Biochemist: What surface of the target does this binder cover?

Structural biologist: A largely helical face, with adjoining strands and loops, on the addiction module toxin RelE from Candidatus Nomurabacteria. It mixes hydrophobic patches with many lysines and arginines.

Biochemist: The target sequence, possibly one domain of the protein, is: MEIRYYTEDILKFILSLEKKSSSSIDRLILLLHKCGNEIKMPYSKALGGGLFELRKLGKRQIRVIYCFHNQEAFILHVFEKKDNLISKQDLDLAKFRKATLA

The starting minibinder, 94 residues long, is: HFTREDLLKGGFSPEDQRAYMQSLPEEYGDEKFRRAFLEDMVDDLEEGGMSMEDIKDMAEYAEEEYGVDFSSDSDDPEEYAEELKKAVIKKLNQ

Predicted structure:
Amino acid sequence: MEIRYYTEDILKFILSLEKKSSSSIDRLILLLHKCGNEIKMPYSKALGGGLFELRKLGKRQIRVIYCFHNQEAFILHVFEKKDNLISKQDLDLAKFRKATLA
Amino acid sequence: HFTREDLLKGGFSPEDQRAYMQSLPEEYGDEKFRRAFLEDMVDDLEEGGMSMEDIKDMAEYAEEEYGVDFSSDSDDPEEYAEELKKAVIKKLNQ
């Protein structure tokens, strides 16, 4: 599965993380590249509306929202989760970005 | 390298994005990737803070994808995670 990034700021955020977290996110993206739509829980979860999240587990919880478009996986947004729920702001940004791909 | 102007266009060229993917560690479903991914599991389990549901999903993933031999009757997330961590470490040493 070819991986696309919506914006350079996504790459900048991943690269700004401390090395252990940055490497973990890179491995999850490589897993998505290898598995495509076959990637499984706990590392991927469907969010509805054609949106999915990669899940960095452990104490530092990072989420990568992506979708599938033209047989490619588009990375739409990345953020550190501050509580038990994805914020409306983060989800709305991902929805907006997905809509621009159509 | 990607620029801010490329970001504003709403998508990078496939070539630039392949170049980024190629700059990542060479861990493509081989032994190096397997070891690094299992080491990530150990680190996540040591750090704590995972829900029981996520720990059980991780155990199933580790067994199915990497052949980790694991079974636990514990209802305590911390005990379950510690037991799973030991099983993953055992697999790493094989």

Structural biologist: All structures and binding changes here come from computation, not measurement. Each mutant is compared with the parent sequence, meaning the best design so far.

Biochemist: Give me a verdict on binder Leu7 to Ile with Tyr61 to Pro: tighter, looser or the same? Leu7 grazes target Glu8, while Tyr61, in helix 4, rests against target Lys40, Pro42 and Tyr43.

Structural biologist: Far looser, by prediction. Pro61 meets target Pro42 and Leu57, the binder shifts, and salt bridges to target Lys20 and Lys56 disappear. Proline probably disturbs the helix besides removing an aromatic contact, though the two edits are not separated.

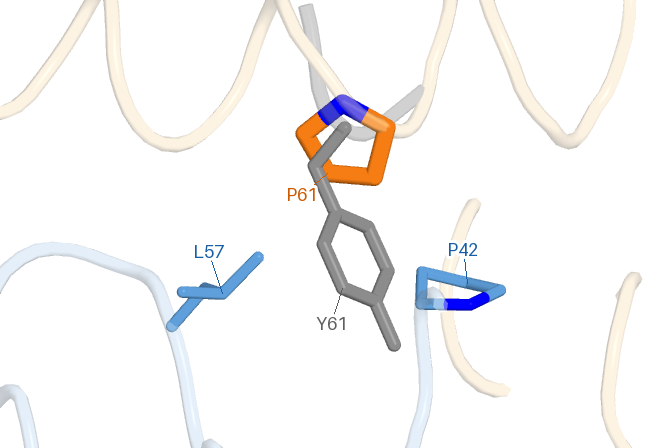
Tyr61 to Pro, with the old binder overlaid on the new pose, the old side chain gray, the new one orange, and target Pro42 and Leu57 blue. Throughout, dashed lines are the polar contacts of just the one model drawn; only those that persist from model to model count as bonds in the text.

Biochemist: Does Thr3 to Ser with Gln17 to Leu make a weaker or stronger partner? Thr3 has no steady contact; Gln17, in helix 2, hydrogen-bonds to target Arg4 and the Tyr5 backbone.

Structural biologist: Apparently neither, in the model. Leu17 cannot make those bonds and only brushes target Glu8 and Leu11. Nearby packing thins too, but binder Tyr20 gains target Leu15, which may compensate.

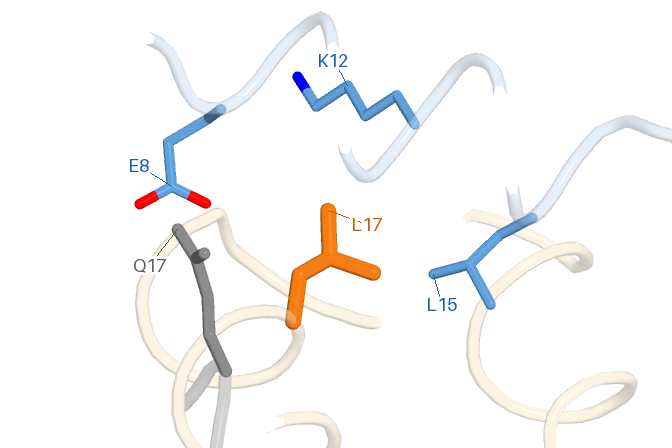
Gln17 to Leu near target Glu8, Lys12 and Leu15, with the old binder overlaid.

Biochemist: How would Phe37 to Met with Asp57 to Ala change engagement? Phe37, in helix 3, touches target Leu31 and Tyr43; Asp57, in helix 4, touches target Met41 and Pro42.

Structural biologist: They strengthen predicted engagement, and both enter the parent sequence. Met37 lies against target Arg27 and Tyr43, and Ala57 keeps the aspartate's partners. Flexible methionine may fit better, or alanine may spare a charge beside nonpolar residues; neither edit can be credited alone.

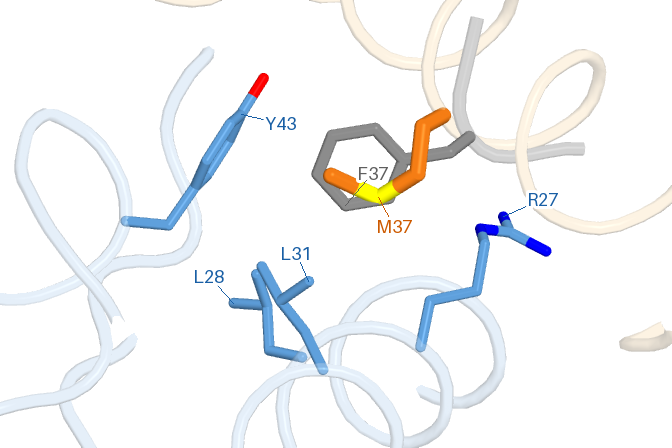
Phe37 to Met among target Arg27, Leu28, Leu31 and Tyr43.

Biochemist: What affinity change is expected for Phe12 to Ser? This binder loop residue covers target Tyr5, Thr7, Glu8 and Leu11.

Structural biologist: None to speak of is predicted. Ser12 retains only target Glu8, and binder Tyr20 leaves target Tyr5. The ring seems to contribute less than its contacts suggest.

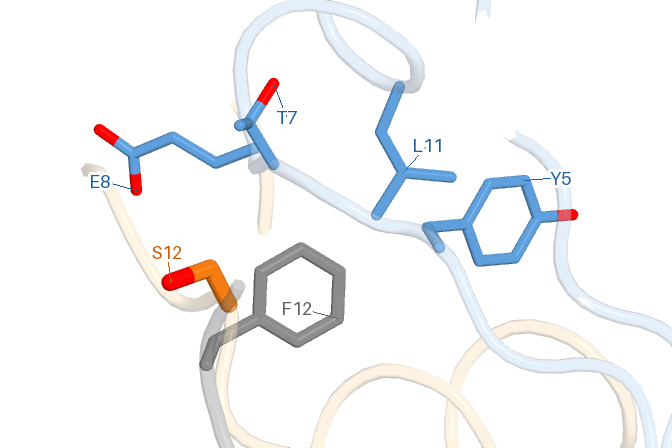
Phe12 to Ser beside target Tyr5, Thr7, Glu8 and Leu11.

Biochemist: Will Ala36 to Phe with Asp43 to Pro let the binder engage more strongly? Both sit in helix 3, Ala36 against target Arg27 and Asp43 salt-bridged to target Lys20.

Structural biologist: No, far less strongly, the prediction says. Both new residues merely skim those partners, the bridge is gone, and binder Met41 loses target Tyr43. Proline could distort the helix, or phenylalanine could be too bulky here.

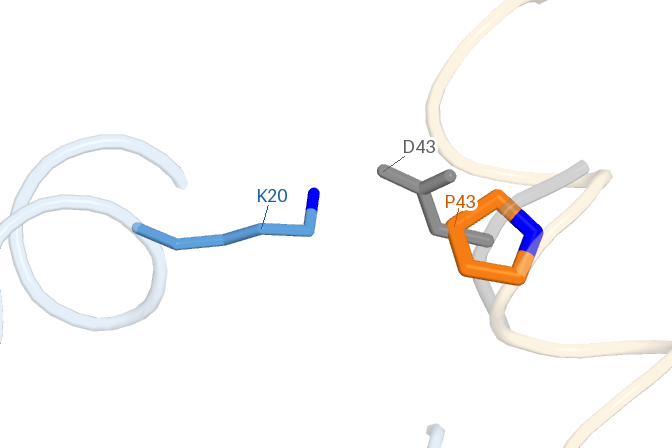
Asp43 to Pro beside target Lys20.

Biochemist: Tighter, looser or the same for Phe12 to Leu, replacing that ring over target Tyr5, Thr7, Glu8 and Leu11?

Structural biologist: The same, as computed. Leu12 holds target Glu8 and Leu11, while binder Gln17 and Tyr20 lose contacts with target Tyr5. Together with the serine result, this suggests the position needs no aromatic ring.

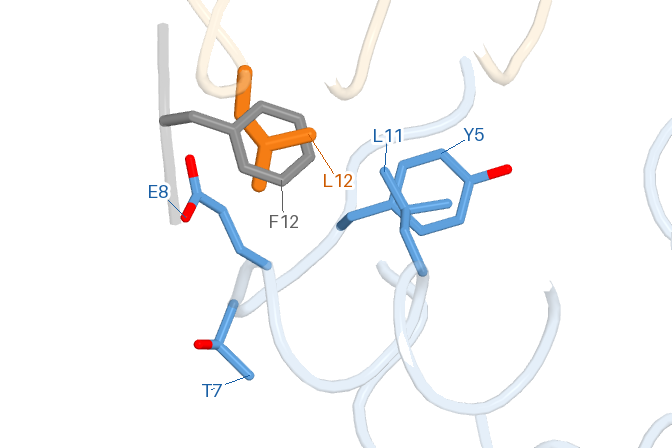
Phe12 to Leu beside target Tyr5, Thr7, Glu8 and Leu11.

Biochemist: Binder Arg18, in helix 2, leans on target Glu2. Is the Arg18 to Ser mutant a weaker or stronger partner?

Structural biologist: Neither, it appears from the prediction. Ser18 hydrogen-bonds to the same glutamate, plausibly trading one modest contact for another.

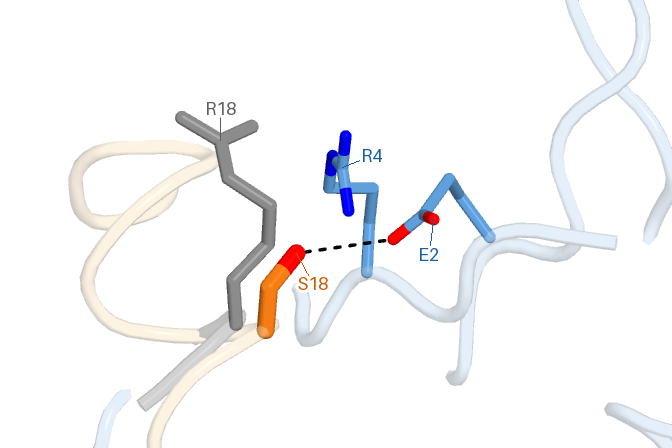
Arg18 to Ser near target Glu2 and Arg4.

Biochemist: How would Leu7 to Ala alter engagement? In the parent sequence, this helix 1 residue has no lasting target contact.

Structural biologist: It leaves modelled engagement unchanged. Ala7 makes no steady contact either, which may be why, although binder Tyr28 loses a hydrogen bond to target Arg27 and binder Phe33 slips off target Leu30.

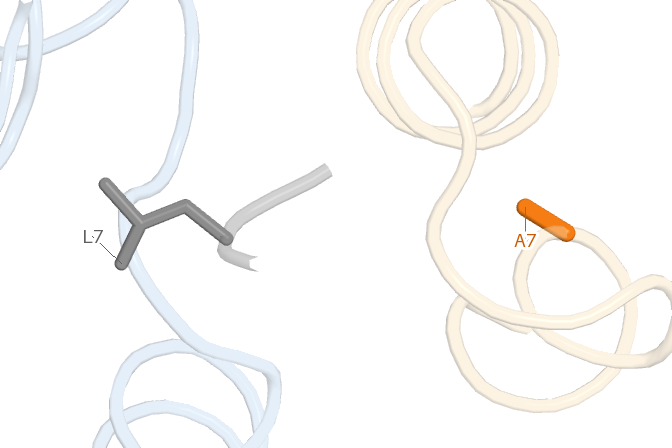
Leu7 to Ala, with the old binder overlaid on the new pose.

Biochemist: What is the expected affinity change for Pro25 to Ala? This proline in binder helix 2 has no consistent target contact.

Structural biologist: An increase is predicted, so Ala25 joins the parent sequence. It only grazes target Leu30 and His33, but binder Arg4, Leu8 and Met21 gain packing against target Leu11, Glu8 and Leu30, respectively, while some other packing is lost. Removing proline may let the helix and its neighbours settle better.

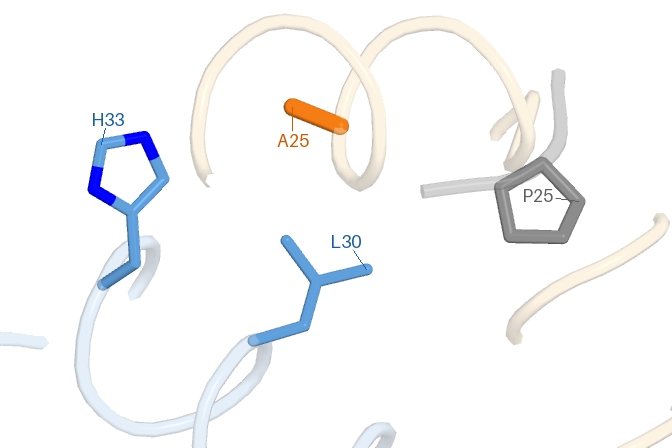
Pro25 to Ala near target Leu30 and His33, with the old binder overlaid.

Biochemist: Will Asp40 to Asn with Glu53 to Ile make the binder hold more strongly? Asp40, in helix 3, hydrogen-bonds to target Ser24 and pairs with target Arg27; Glu53, in helix 4, has no steady target partner.

Structural biologist: No, about as strongly, by prediction. Asn40 hydrogen-bonds to both residues, and Ile53 stays unengaged. A salt bridge to target Lys56 appears as one to target Lys20 goes. Neutral hydrogen bonds may substitute adequately for the charge.

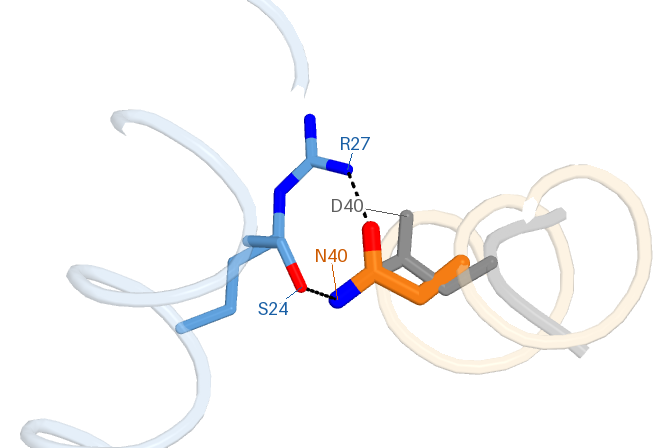
Asp40 to Asn beside target Ser24 and Arg27.

Biochemist: Your verdict on Glu64 to Trp? This helix 4 glutamate forms a salt bridge with target Lys40.

Structural biologist: The same predicted binding. Trp64 hardly reaches the lysine, so that bridge seems dispensable, perhaps because binder Glu65 can also pair with it.

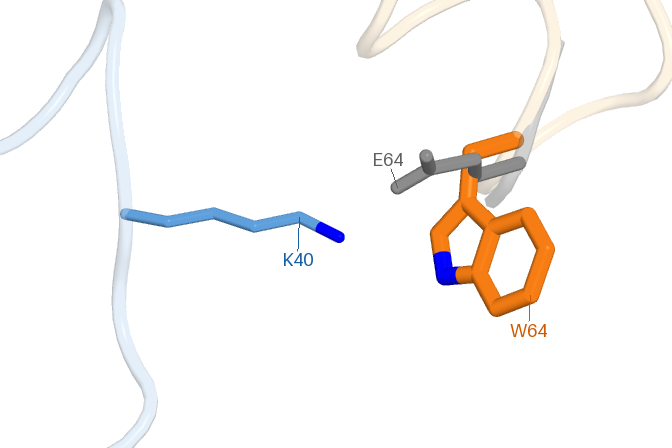
Glu64 to Trp beside target Lys40.

Biochemist: Is the mutant with Met21 to Gly and Phe33 to Tyr weaker or stronger? Met21, in helix 2, nestles among target Ile3, Ile29, Leu30 and His33; Phe33, in helix 3, contacts target Arg27, Leu30, Leu31 and Lys34.

Structural biologist: Apparently neither, as modelled. Gly21 gives up that packing. Tyr33 loses target Leu31 but hydrogen-bonds to the target's Arg27 backbone, and binder Gln17 gains a bond to target Arg4. These gains might offset the losses.

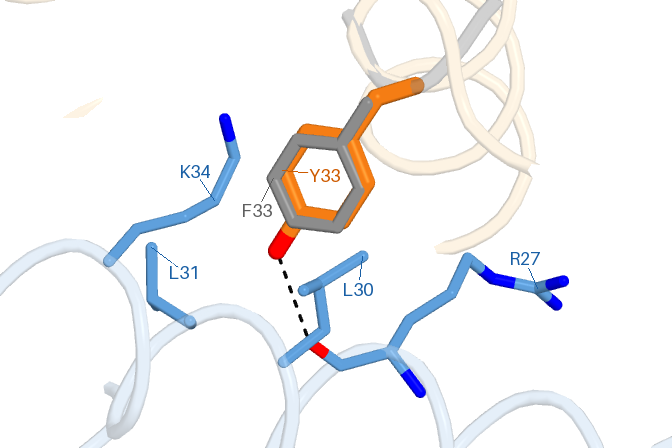
Phe33 to Tyr among target Arg27, Leu30, Leu31 and Lys34.

Biochemist: What would Leu24 to Phe with Ala57 to Val do to engagement? Leu24, in helix 2, touches target Asp26 and Leu30; Ala57 touches target Met41 and Pro42.

Structural biologist: Predicted engagement stays level. Both larger residues keep the same partners, while hydrogen bonds to target Ser24 and Asp26 drop out elsewhere. The extra bulk seems to find nothing new to grip.

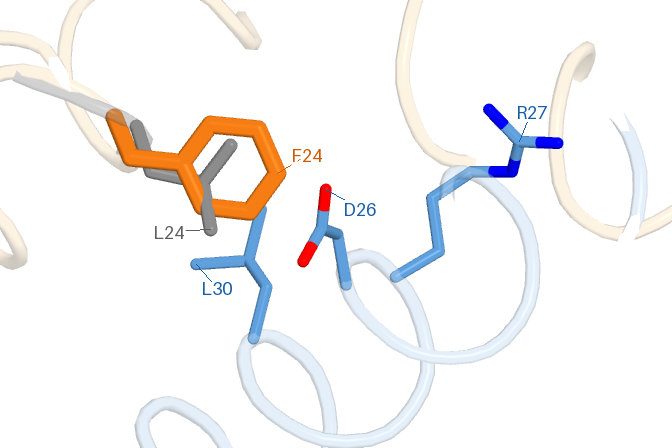
Leu24 to Phe near target Asp26, Arg27 and Leu30.

Biochemist: What affinity change should we expect from Arg18 to Gln? In the current parent sequence, Arg18 makes a salt bridge with target Glu2.

Structural biologist: Essentially none is expected. Gln18 scarcely meets the glutamate. As with serine, the implication is that positive charge here matters little.

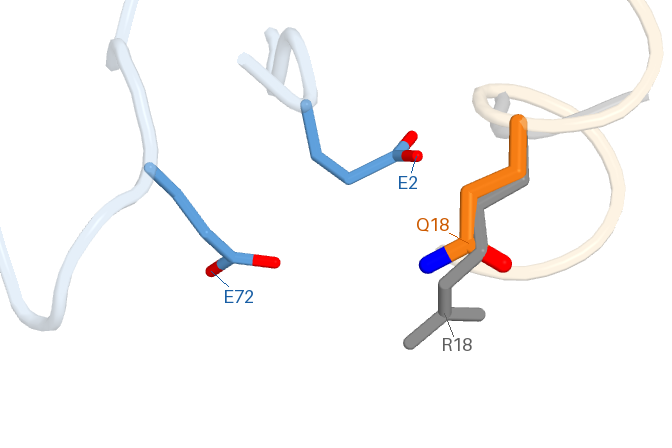
Arg18 to Gln near target Glu2 and Glu72.

Biochemist: Will Tyr20 to Gly with Phe33 to Leu give stronger engagement? Tyr20, in helix 2, rests on target Tyr5 and hydrogen-bonds to target Asp26; Phe33 spans target Arg27, Leu30, Leu31 and Lys34.

Structural biologist: No, about equal in the model. Gly20 loses both contacts, while Leu33 keeps all but target Leu31. Binder Arg4 and Leu8 gain packing on target Asp26 and Leu15, respectively, so helix 1 may take up the slack.

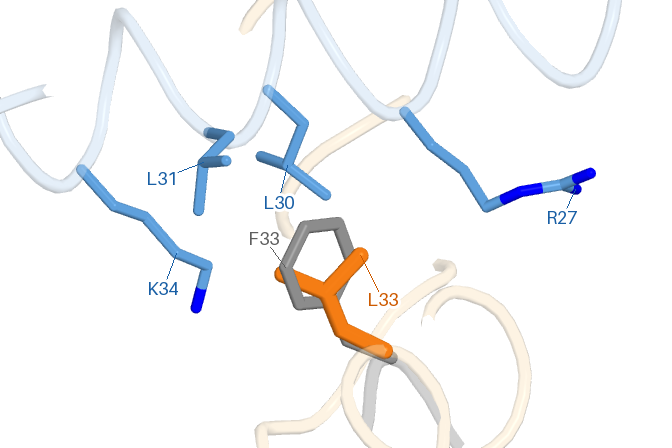
Phe33 to Leu among target Arg27, Leu30, Leu31 and Lys34.

Biochemist: Tighter, looser or the same for Arg4 to Lys with Asp44 to Glu? Arg4, in helix 1, touches target Leu11 and Leu15, hydrogen-bonds to target Ser22 and pairs with target Asp26. Asp44, in helix 3, lies against target Leu57 and Gly58.

Structural biologist: Tighter, by prediction, and both edits are kept. Lys4 gives up the serine bond, retains the rest and adds target Ile14, while binder Glu5 gains target Leu15. Glu44 keeps its packing and hydrogen-bonds to the target's Leu57 backbone. Lysine's slimmer tip or glutamate's longer reach could be responsible, or both.

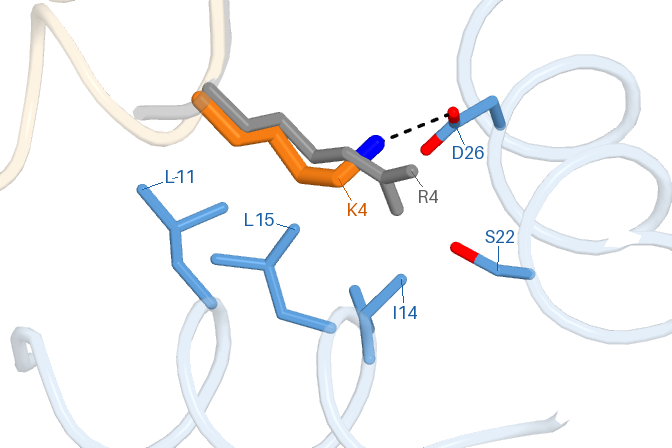
Arg4 to Lys among target Leu11, Ile14, Leu15, Ser22 and Asp26.

Biochemist: Which design is best overall?

Structural biologist: That one, combining Arg4 to Lys, Pro25 to Ala, Phe37 to Met, Asp44 to Glu and Asp57 to Ala. Its predicted binding is far better than the starting design's, and its interface is confidently modelled.

Its sequence is: HFTKEDLLKGGFSPEDQRAYMQSLAEEYGDEKFRRAMLEDMVDELEEGGMSMEDIKAMAEYAEEEYGVDFSSDSDDPEEYAEELKKAVIKKLNQ

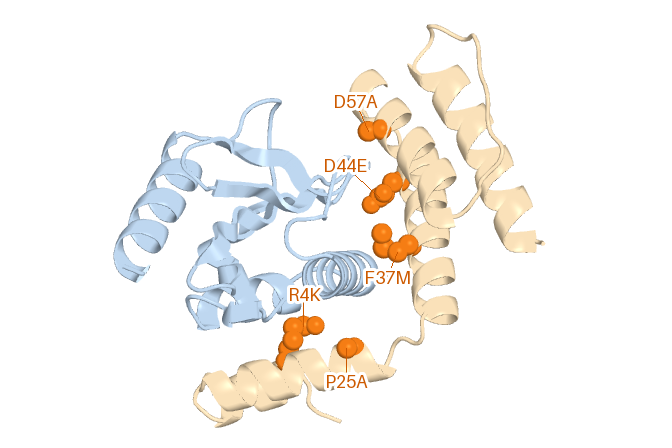
The final complex, with the target pale blue, the binder pale orange, and side chains that differ from the start as orange spheres.

Biochemist: So what does this target want from a binder?

Structural biologist: The predictions favor unbroken helices that bring hydrophobic side chains to its nonpolar patches and acids to its basic ones. Binder Lys4 lays its chain over target Leu11, Ile14 and Leu15 while pairing with target Asp26. Hydrophobic binder residues 24 and 33 cover target Leu30. Binder Met37, Met41, small Ala57 and aromatic Tyr61 surround the target loop from Lys40 to Tyr43. Binder Asp40, Asp43 and Glu47 meet target Arg27, Lys20 and Lys56, though asparagine appears tolerable at 40, and binder Glu44 reaches the target backbone. Most of these preferences rest on paired edits or contacts alone.

The predictions are permissive at binder positions 12, 18 and 64, and show no reward for added bulk at 24 and 57 together. Above all, they favor avoiding proline in the contacting helices: removing it at 25 helps by itself, and both mutants with far weaker predicted binding introduce one, at 43 or 61, albeit alongside another edit.